The target is the sporulation protein YqfC from an unclassified Anaerotignum, and the sequence used here may be just one domain of it. Its site is a patch of strands and adjoining loops that mixes hydrophobic and acidic side chains. The binder is a 117-residue nanobody, numbered sequentially along its chain, as is the target. All structures here are computed, and every effect on binding is judged from those models rather than measured.

Target: MDLRRGVTEALDLPKEIMLDLPLISLTGREEITVENHKGILTYGEESIRVGTKVGTLCIRGQDLGLKQLTGDALVITGKLIAIEFLT

Starting nanobody: QVQLAESGGGLVQPGGSLRLSCSASGGTSGITVMGWYRQAPGKQRELVASIILSDSSITNYADSVKGRFTISRDNVEKRVYLEMNNLKPEDTAVYYCNARQGRTRYWGQGTQVTVSS

This is the structural model for those sequences.
């Protein structure tokens, strides 16, 4: 493929749709969005665990809250310390 | 603006039970989490229990109250309850209702719980 044609694997590829993958986005330092989630498993102000097709996502931080919880997206507020998958 | 009203505090003997209630009124759309905090004199306010309103099976408890306290919610209203069993003197505190709406926290005025023989 000729690079000059500008045909790229753009960010608008529906990877999360095709593979049912979680999409994790940070908005500044105070907001985390998880799309294609499978729901909240546990909630605490320092730790939130979220189900995904590829495992349990653990979000650790301070003063964690839920700005939005819909089938489309989970929006978590607070100060992020770490994001990890548990097994 | 959200307003929280607590009730149910009082004086009980050790081993006794109390039930706290909190209702939210005003602009309550978008409240996602409600819970109870407590503050004893000279101490910092600490989480007691919280519940996700859209999925009441998701609850969180301080270790010191697990197995003794139960948080629950009304199915329709923005109202939560704290059932407190096997109360101990160390549970003596002002109990505050809390609600989270977006990035904002709202607090009630507090209700006194005193456990004393």
């Amino acid at each position: 493929m000729d690079l000059r044609r500008g045909v790229t694997e753009a960010l608008d590829l529906p990877k999360e749709i095709m593979l049912d993958l979680p999409l994790i986005s940070l908005t500044g330092r105070e907001e985390i969005t998880v799309e294609n989630h499978k729901g909240i498993l546990t909630y605490g102000e320092e730790s939130i665990r979220v189900g995904t097709k590829v495992g349990t996502l653990c979000i650790r931080g301070q003063d964690l809250g839920l700005k939005q919880l819909t089938g489309d997206a989970l929006v978590i507020t607070g100060k992020l310390i770490a994001i990890e998958f548990l097994t | 603006q959200v307003q929280l009203a607590e009730s149910g505090g009082g004086l009980v003997q050790p081993g006794g039970s109390l039930r706290l209630s909190c209702s939210a009124s005003g602009g309550t759309s978008g409240i996602t989490v409600m819970g109870w905090y407590r503050q004893a004199p000279g101490k910092q306010r600490e989480l007691v229990a919280s519940i996700i309103l859209s999925d009441s099976s998701i609850t969180n408890y301080a270790d010191s109250v697990k197995g003794r306290f139960t948080i629950s919610r009304d199915n329709v209203e923005k109202r939560v309850y704290l059932e407190m069993n096997n109360l101990k003197p160390e549970d003596t505190a002002v109990y505050y209702c809390n609600a989270r709406q977006g990035r904002t926290r709202y607090w009630g005025q507090g209700t006194q719980v005193t456990v004393s023989s």

At the outset, the binder's Thr32 and Val33 in CDR1, Ile52 and Ile58 in CDR2, and framework Asn60 cover a largely hydrophobic patch formed by the target's Ile40, Leu41, Thr42, Tyr43 and Leu66. Framework Tyr37 hydrogen-bonds to target Glu45. In CDR3, Arg100 and Arg105 form salt bridges with target Glu45 and Asp63, while Arg103 pairs with target Glu31. Each trial mutates the incumbent, the best design so far, and is compared with it.

With I52V and R103Y in trial 1, the binder's predicted hold on the target tightens. The smaller Val52 keeps target Tyr43 and Leu66 but no longer reaches Ile40. Tyr103 gives up arginine's salt bridge to target Glu31 and hydrogen bond to the Glu30 backbone. It instead hydrogen-bonds to Glu31 and packs against Lys67 as well as Thr77. A ring with a polar tip may suit this mixed surface, though the two mutations cannot be credited separately. Both enter the incumbent.

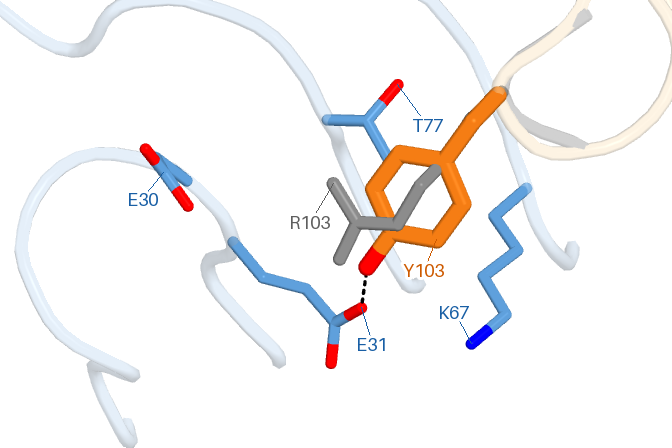
R103Y beside target Glu30, Glu31, Lys67 and Thr77, with the old side chain gray, the new one orange and target residues blue. Dashes in these pictures mark polar contacts in a single prediction; the description keeps to bonds found in a majority of the models.

In trial 2, our model estimates that Y103L with R105S greatly diminishes binding. The variant has no reliable placement on the target. Leucine cannot make Tyr103's hydrogen bond to target Glu31, and serine lacks the length and charge for Arg105's salt bridges, so either CDR3 mutation could be responsible.

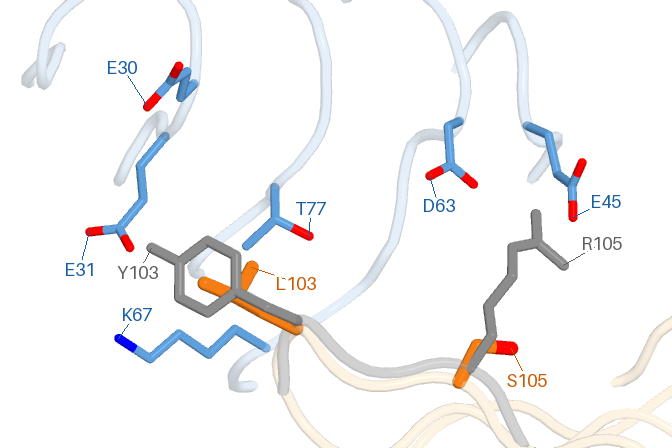
Y103L and R105S overlaid on the incumbent's pose, near target Glu31, Glu45, Asp63 and Thr77.

Trial 3, R100Y with R105V, is flagged for a possible large loss of affinity. Again the model cannot settle on a complex. Both arginines facing target Glu45 and Asp63 become neutral, plausibly leaving those carboxylates without good partners.

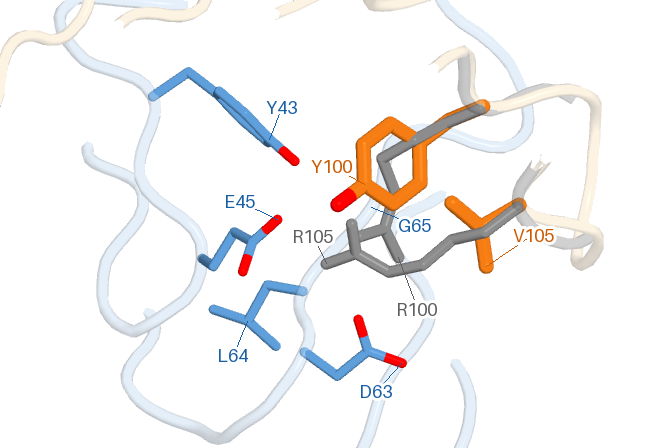
R100Y and R105V overlaid on the incumbent's pose, near target Tyr43, Glu45 and Asp63.

After I58F and Y103N in trial 4, predicted binding is sharply reduced. With no trustworthy pose, the cause is a matter of inference. Phenylalanine may be too bulky where Ile58 meets target Ile40 and Thr42, while asparagine offers less packing surface than Tyr103.

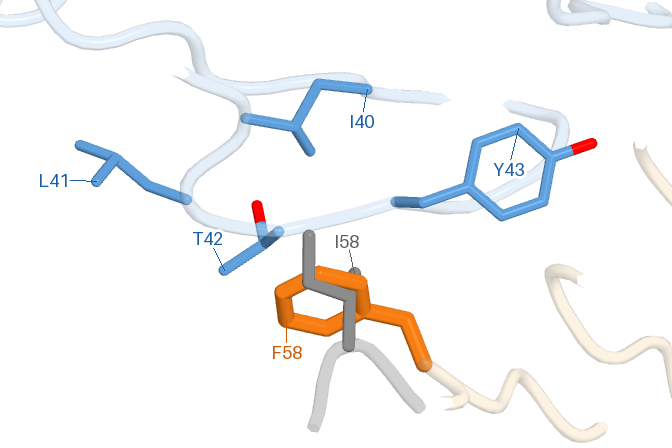
I58F beside target Ile40, Leu41, Thr42 and Tyr43.

The T32V and S50M variant of trial 5 should bind far less tightly than the incumbent. Val32 packs on target Leu66 and Lys67 but lacks the hydroxyl with which threonine bonds to the Leu66 backbone. In CDR2, Met50 presses against target Tyr43, which serine only grazes. Meanwhile binder Val52 loses Tyr43 and Ile58 loses Thr42, suggesting that the added bulk displaces existing contacts.

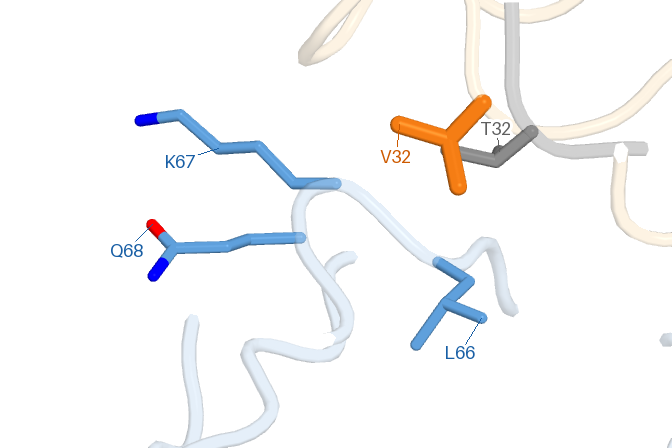
T32V beside target Leu66, Lys67 and Gln68.

With V52I and Y103K in trial 6, the modelled hold loosens. Ile52 regains target Ile40, but Lys103 keeps only the packing on Thr77 and, despite its charge, forms no salt bridge to Glu31. Binder Arg100 also slips off target Gly65. The contacts point to the lysine as the likelier liability, and the incumbent stays.

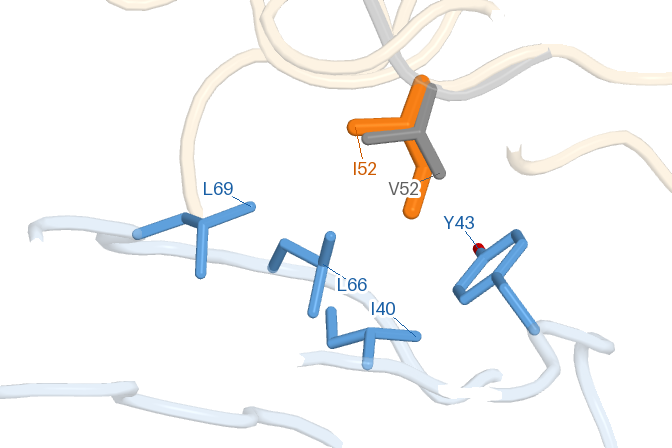
V52I beside target Ile40, Tyr43, Leu66 and Leu69.

For trial 7, our model estimates that I58M with R100K weakens binding severely. No dependable complex emerges. Lysine retains the charge but not arginine's broad hydrogen-bonding head, which engages target Glu45 and Asp63 together. Methionine also replaces a compact, branched contact on target Ile40 and Thr42 with a flexible one.

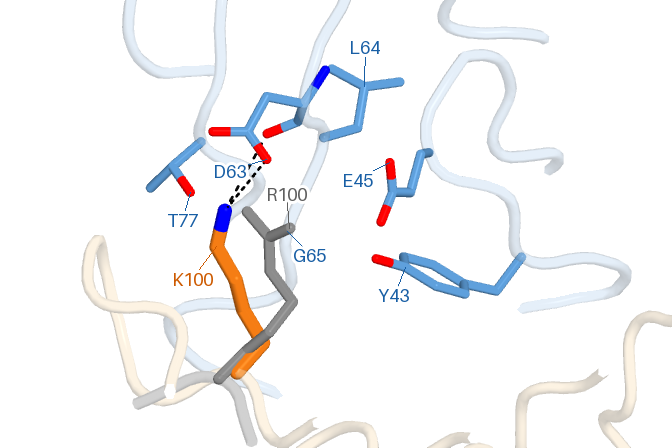
R100K beside target Tyr43, Glu45, Asp63 and Leu64.

The forecast for trial 8, R100D with R105K, is little or no change in affinity. The salt bridges disappear, yet other bonds form. Asp100 hydrogen-bonds to target Tyr43 and the Leu66 backbone, Lys105 to the backbones of Asp63 and Leu64, and the backbone of binder Gly102 to Thr77. Binder Val52 and Ile58 lose packing. This different network apparently compensates, so the arginines are not the only workable arrangement, but the incumbent is kept.

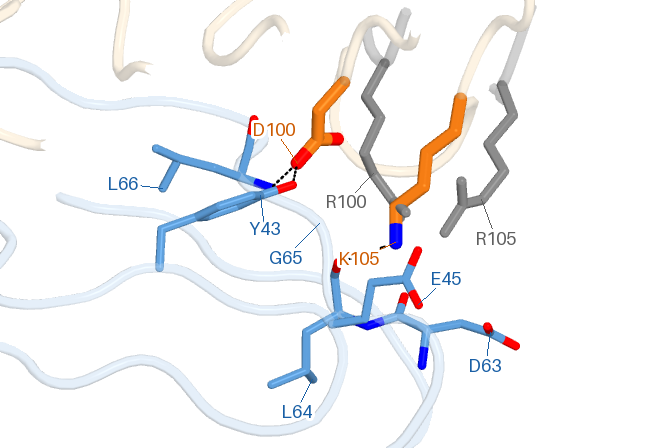
R100D and R105K beside target Tyr43, Glu45, Asp63, Leu64 and Leu66.

After V52I and Q101N in trial 9, binding is tentatively improved in the model. Ile52 again reaches target Ile40, and binder Ile58 picks up Leu41. Asn101 merely brushes target Leu66 and Lys67, where glutamine has no stable contact. Beside it, however, binder Gly102 gains a backbone-to-backbone hydrogen bond with Leu66, and Arg100 gains a bond to the Leu64 backbone.

CDR3 seems to reseat, at the cost of Arg100's packing on target Gly65 and Tyr103's on Lys67. Both mutations are carried forward. V52I also features in the weaker variant of trial 6, a reminder that a pair's outcome is no verdict on either member.

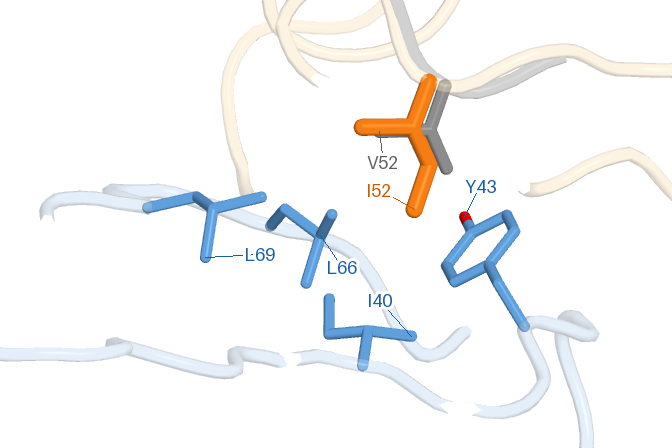
V52I among target Ile40, Tyr43, Leu66 and Leu69.

The S50E and I52P variant of trial 10 is expected to bind much less tightly than the incumbent. Its position on the target is uncertain. Glutamate puts a charge next to target Tyr43, near acidic Glu45, while proline may distort CDR2 and forfeit isoleucine's hydrophobic reach.

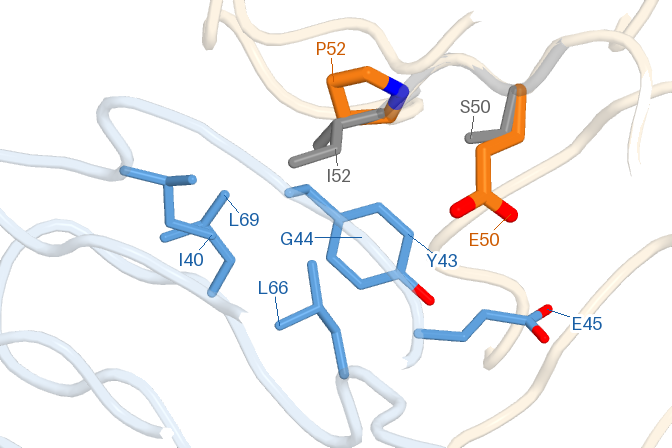
S50E and I52P overlaid on the incumbent's pose, near target Ile40, Tyr43, Glu45 and Leu66.

With S54T and R100W in trial 11, the predicted hold loosens greatly. The model finds no convincing pose. Binder Ser54 in CDR2 only skims target Leu69, so suspicion falls mainly on tryptophan, a large neutral ring replacing Arg100's salt bridges and bonds to the target backbone.

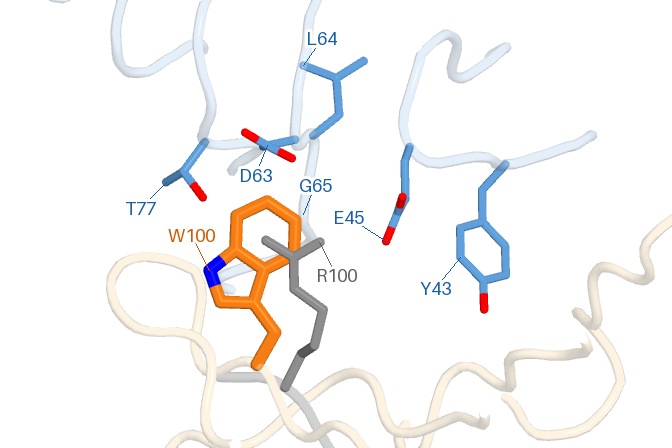
R100W beside target Tyr43, Glu45, Asp63 and Leu64.

In trial 12, our model estimates that R100Y with N101I cuts binding steeply. The complex is again unresolved. Tyrosine cannot pair ionically with target Glu45 and Asp63, and branched isoleucine may disturb the loop beside binder Gly102. Every variant so far with a ring at binder position 100 fares badly, though each carries a second mutation.

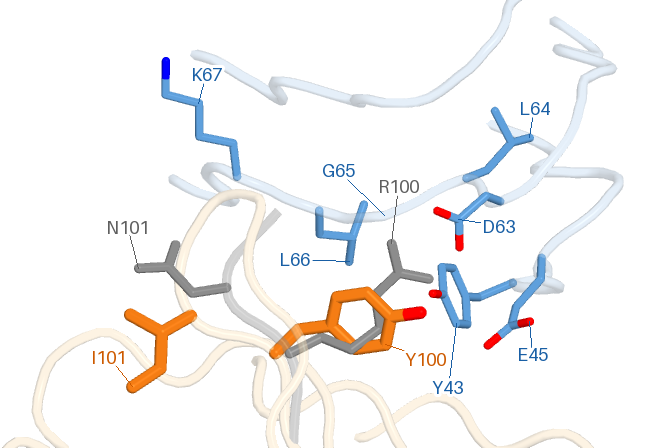
R100Y and N101I overlaid on the incumbent's pose, near target Glu45, Asp63, Leu66 and Lys67.

Trial 13, T32I with G102R, draws a flag for a possible major drop in affinity. No credible pose results. Both binder positions hydrogen-bond to the backbone of target Leu66 in the incumbent. Isoleucine removes the hydroxyl needed for that, and arginine may crowd a spot where glycine lets the two backbones approach.

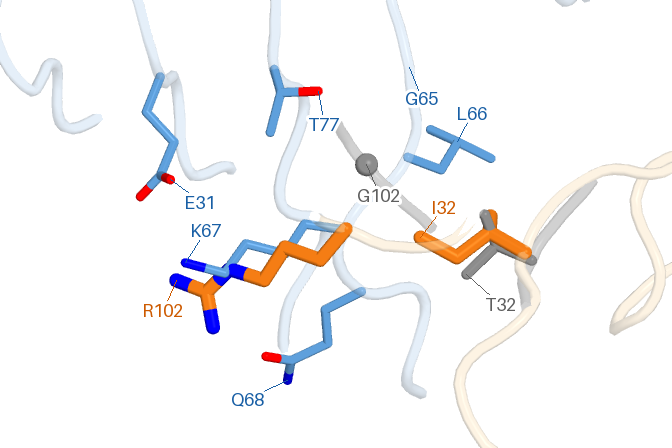
T32I and G102R overlaid on the incumbent's pose, near target Gly65, Leu66, Lys67 and Thr77.

After G30S and V33I in trial 14, predicted binding improves. Binder position 30 in CDR1 makes no lasting contact either way. Ile33 keeps target Tyr43 and Leu66 and extends to Gly65, its extra carbon plausibly filling the space over a residue with no side chain. Binder Arg100 gains a hydrogen bond to target Tyr43, and Tyr103 shifts its hydrogen bond from Glu31 to Glu30, on which it also packs. An indirect role for Ser30 remains possible, and both mutations join the incumbent.

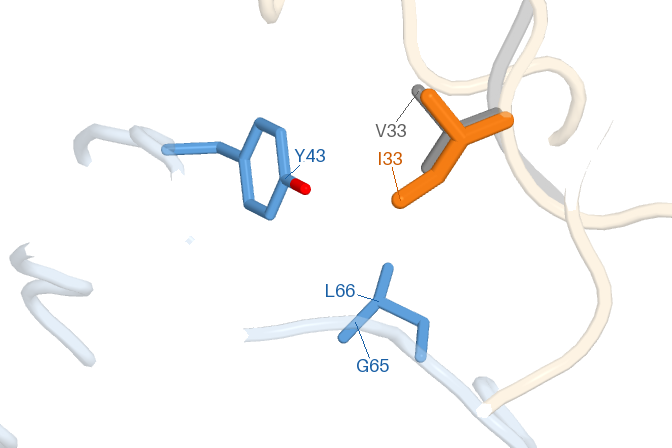
V33I beside target Tyr43, Gly65 and Leu66.

The S54R and Y103P variant of trial 15 should bind about as well as the incumbent. Arg54 packs on target Leu69. Pro103 keeps Thr77 but loses tyrosine's hydrogen bonds and packing with target Glu30 and Gly78. The contacts do not readily explain the tie, though the new packing or a stiffer CDR3 could offset the losses. Neither mutation is kept.

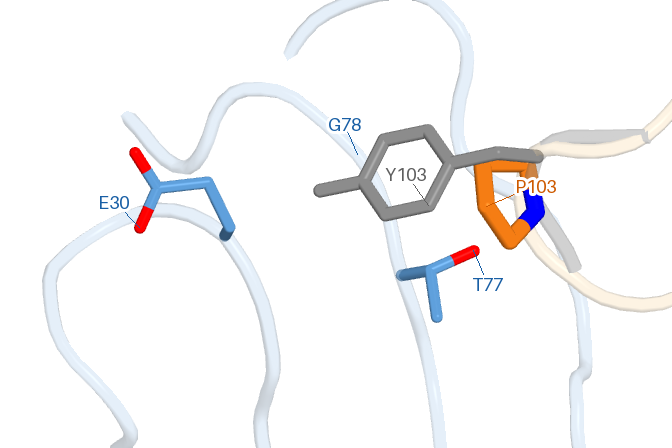
Y103P beside target Glu30, Thr77 and Gly78.

With S50A and R100K in trial 16, the computed hold becomes much looser. Lys100 retains target Tyr43 and Glu45 but loses the Asp63 salt bridge and the bonds to the Asp63 and Leu64 backbones. Ala50 packs on Tyr43, binder Asn60 gains a bond to its backbone, and Tyr103 swings from Glu30 back to Glu31. Together with trial 7, this suggests that positive charge alone cannot replace Arg100.

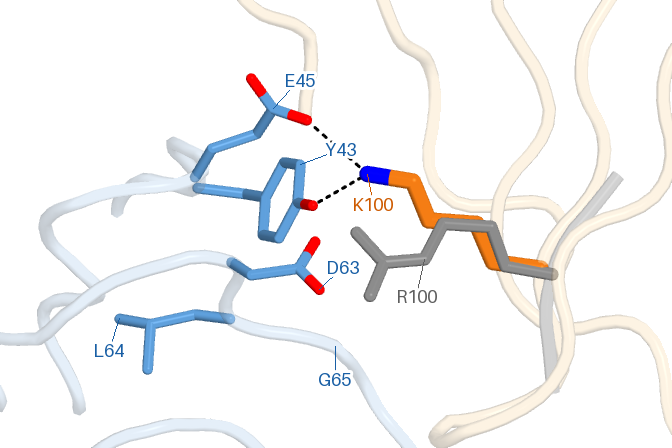
R100K among target Tyr43, Glu45, Asp63, Leu64 and Gly65.

For trial 17, our model estimates that S54F with I58T diminishes binding. Phe54 finds target Gln68, but the smaller, more polar Thr58 keeps only Thr42, losing Ile40 and Leu41. The new peripheral contact probably fails to repay that lost hydrophobic packing.

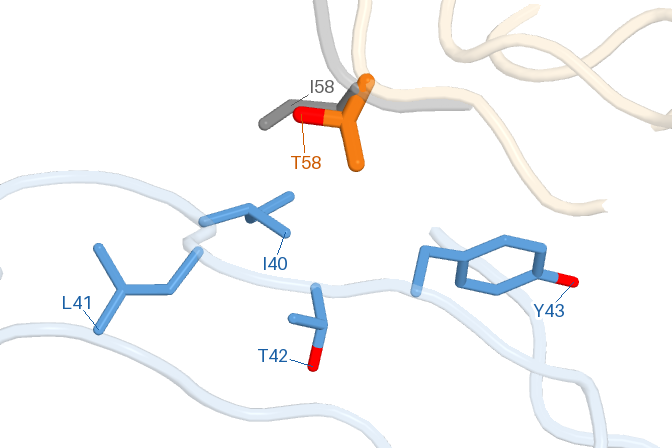
I58T beside target Ile40, Leu41, Thr42 and Tyr43.

Trial 18, Y103H with R105S, is flagged for a possible large affinity loss. His103 keeps only target Thr77, and Ser105 makes no persistent contact where arginine bridges Glu45 and Asp63. Binder Arg100 also loses its bond to target Tyr43. Since proline with equally sparse contacts is tolerated at 103 in trial 15, the serine is the stronger suspect.

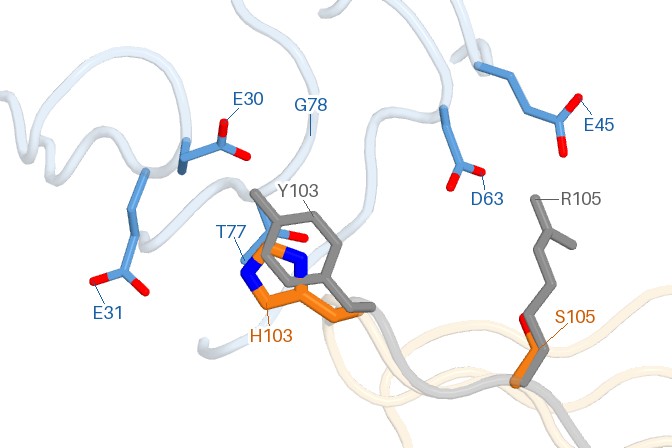
Y103H and R105S beside target Glu30, Glu45, Asp63, Thr77 and Gly78.

After I58D and Y103D in trial 19, modelled binding is greatly reduced. Asp58 keeps target Thr42 and hydrogen-bonds to the Tyr43 backbone but abandons Ile40 and Leu41, while binder Asn60 loses its packing on Tyr43. Asp103 bonds only to target Thr77. Negative charge probably suits neither the hydrophobic strand nor the neighborhood of target Glu30 and Glu31.

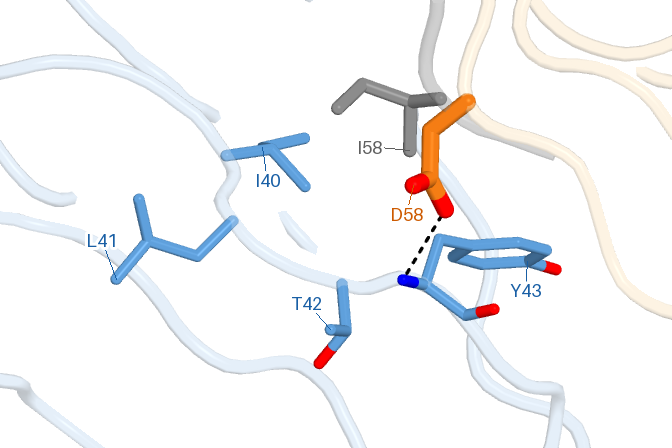
I58D beside target Ile40, Leu41, Thr42 and Tyr43.

The best design overall is the incumbent from trial 14, carrying G30S, V33I, Q101N and R103Y, with position 52 back at isoleucine. Its interface is modelled with confidence, and it is predicted to bind far better than the starting nanobody.

Final nanobody: QVQLAESGGGLVQPGGSLRLSCSASGGTSSITIMGWYRQAPGKQRELVASIILSDSSITNYADSVKGRFTISRDNVEKRVYLEMNNLKPEDTAVYYCNARNGYTRYWGQGTQVTVSS

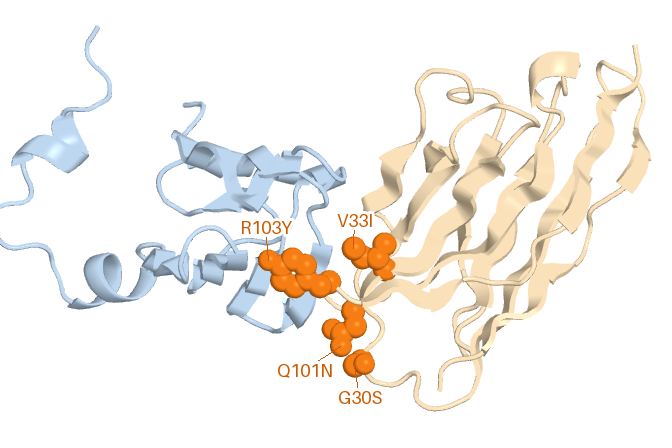
The final complex, with the target pale blue, the binder pale orange and side chains that differ from the start as orange spheres.

For this target, the predictions favor medium-sized, branched hydrophobic side chains at binder positions 33, 52 and 58, covering the target's Ile40-to-Tyr43 stretch, Gly65 and Leu66. They favor a hydroxyl at binder position 32 and glycine at 102, both bonding to the target's Leu66 backbone, with asparagine alongside at 101. Arginines at binder positions 100 and 105 serve target Glu45 and Asp63, supported by Tyr37 at Glu45, although aspartate with lysine does about as well through other bonds. At binder position 103, tyrosine offers both packing and hydrogen bonds around target Glu30, Thr77 and Gly78, with proline tolerated in one pairing.

Because the mutations come in pairs, the warnings are provisional. The predictions disfavor rings or lysine at binder position 100, short neutral residues at 105, loss of the hydroxyl at 32, and replacement of Ser50 or Ile58, including polar or acidic substitutes over the target's hydrophobic patch.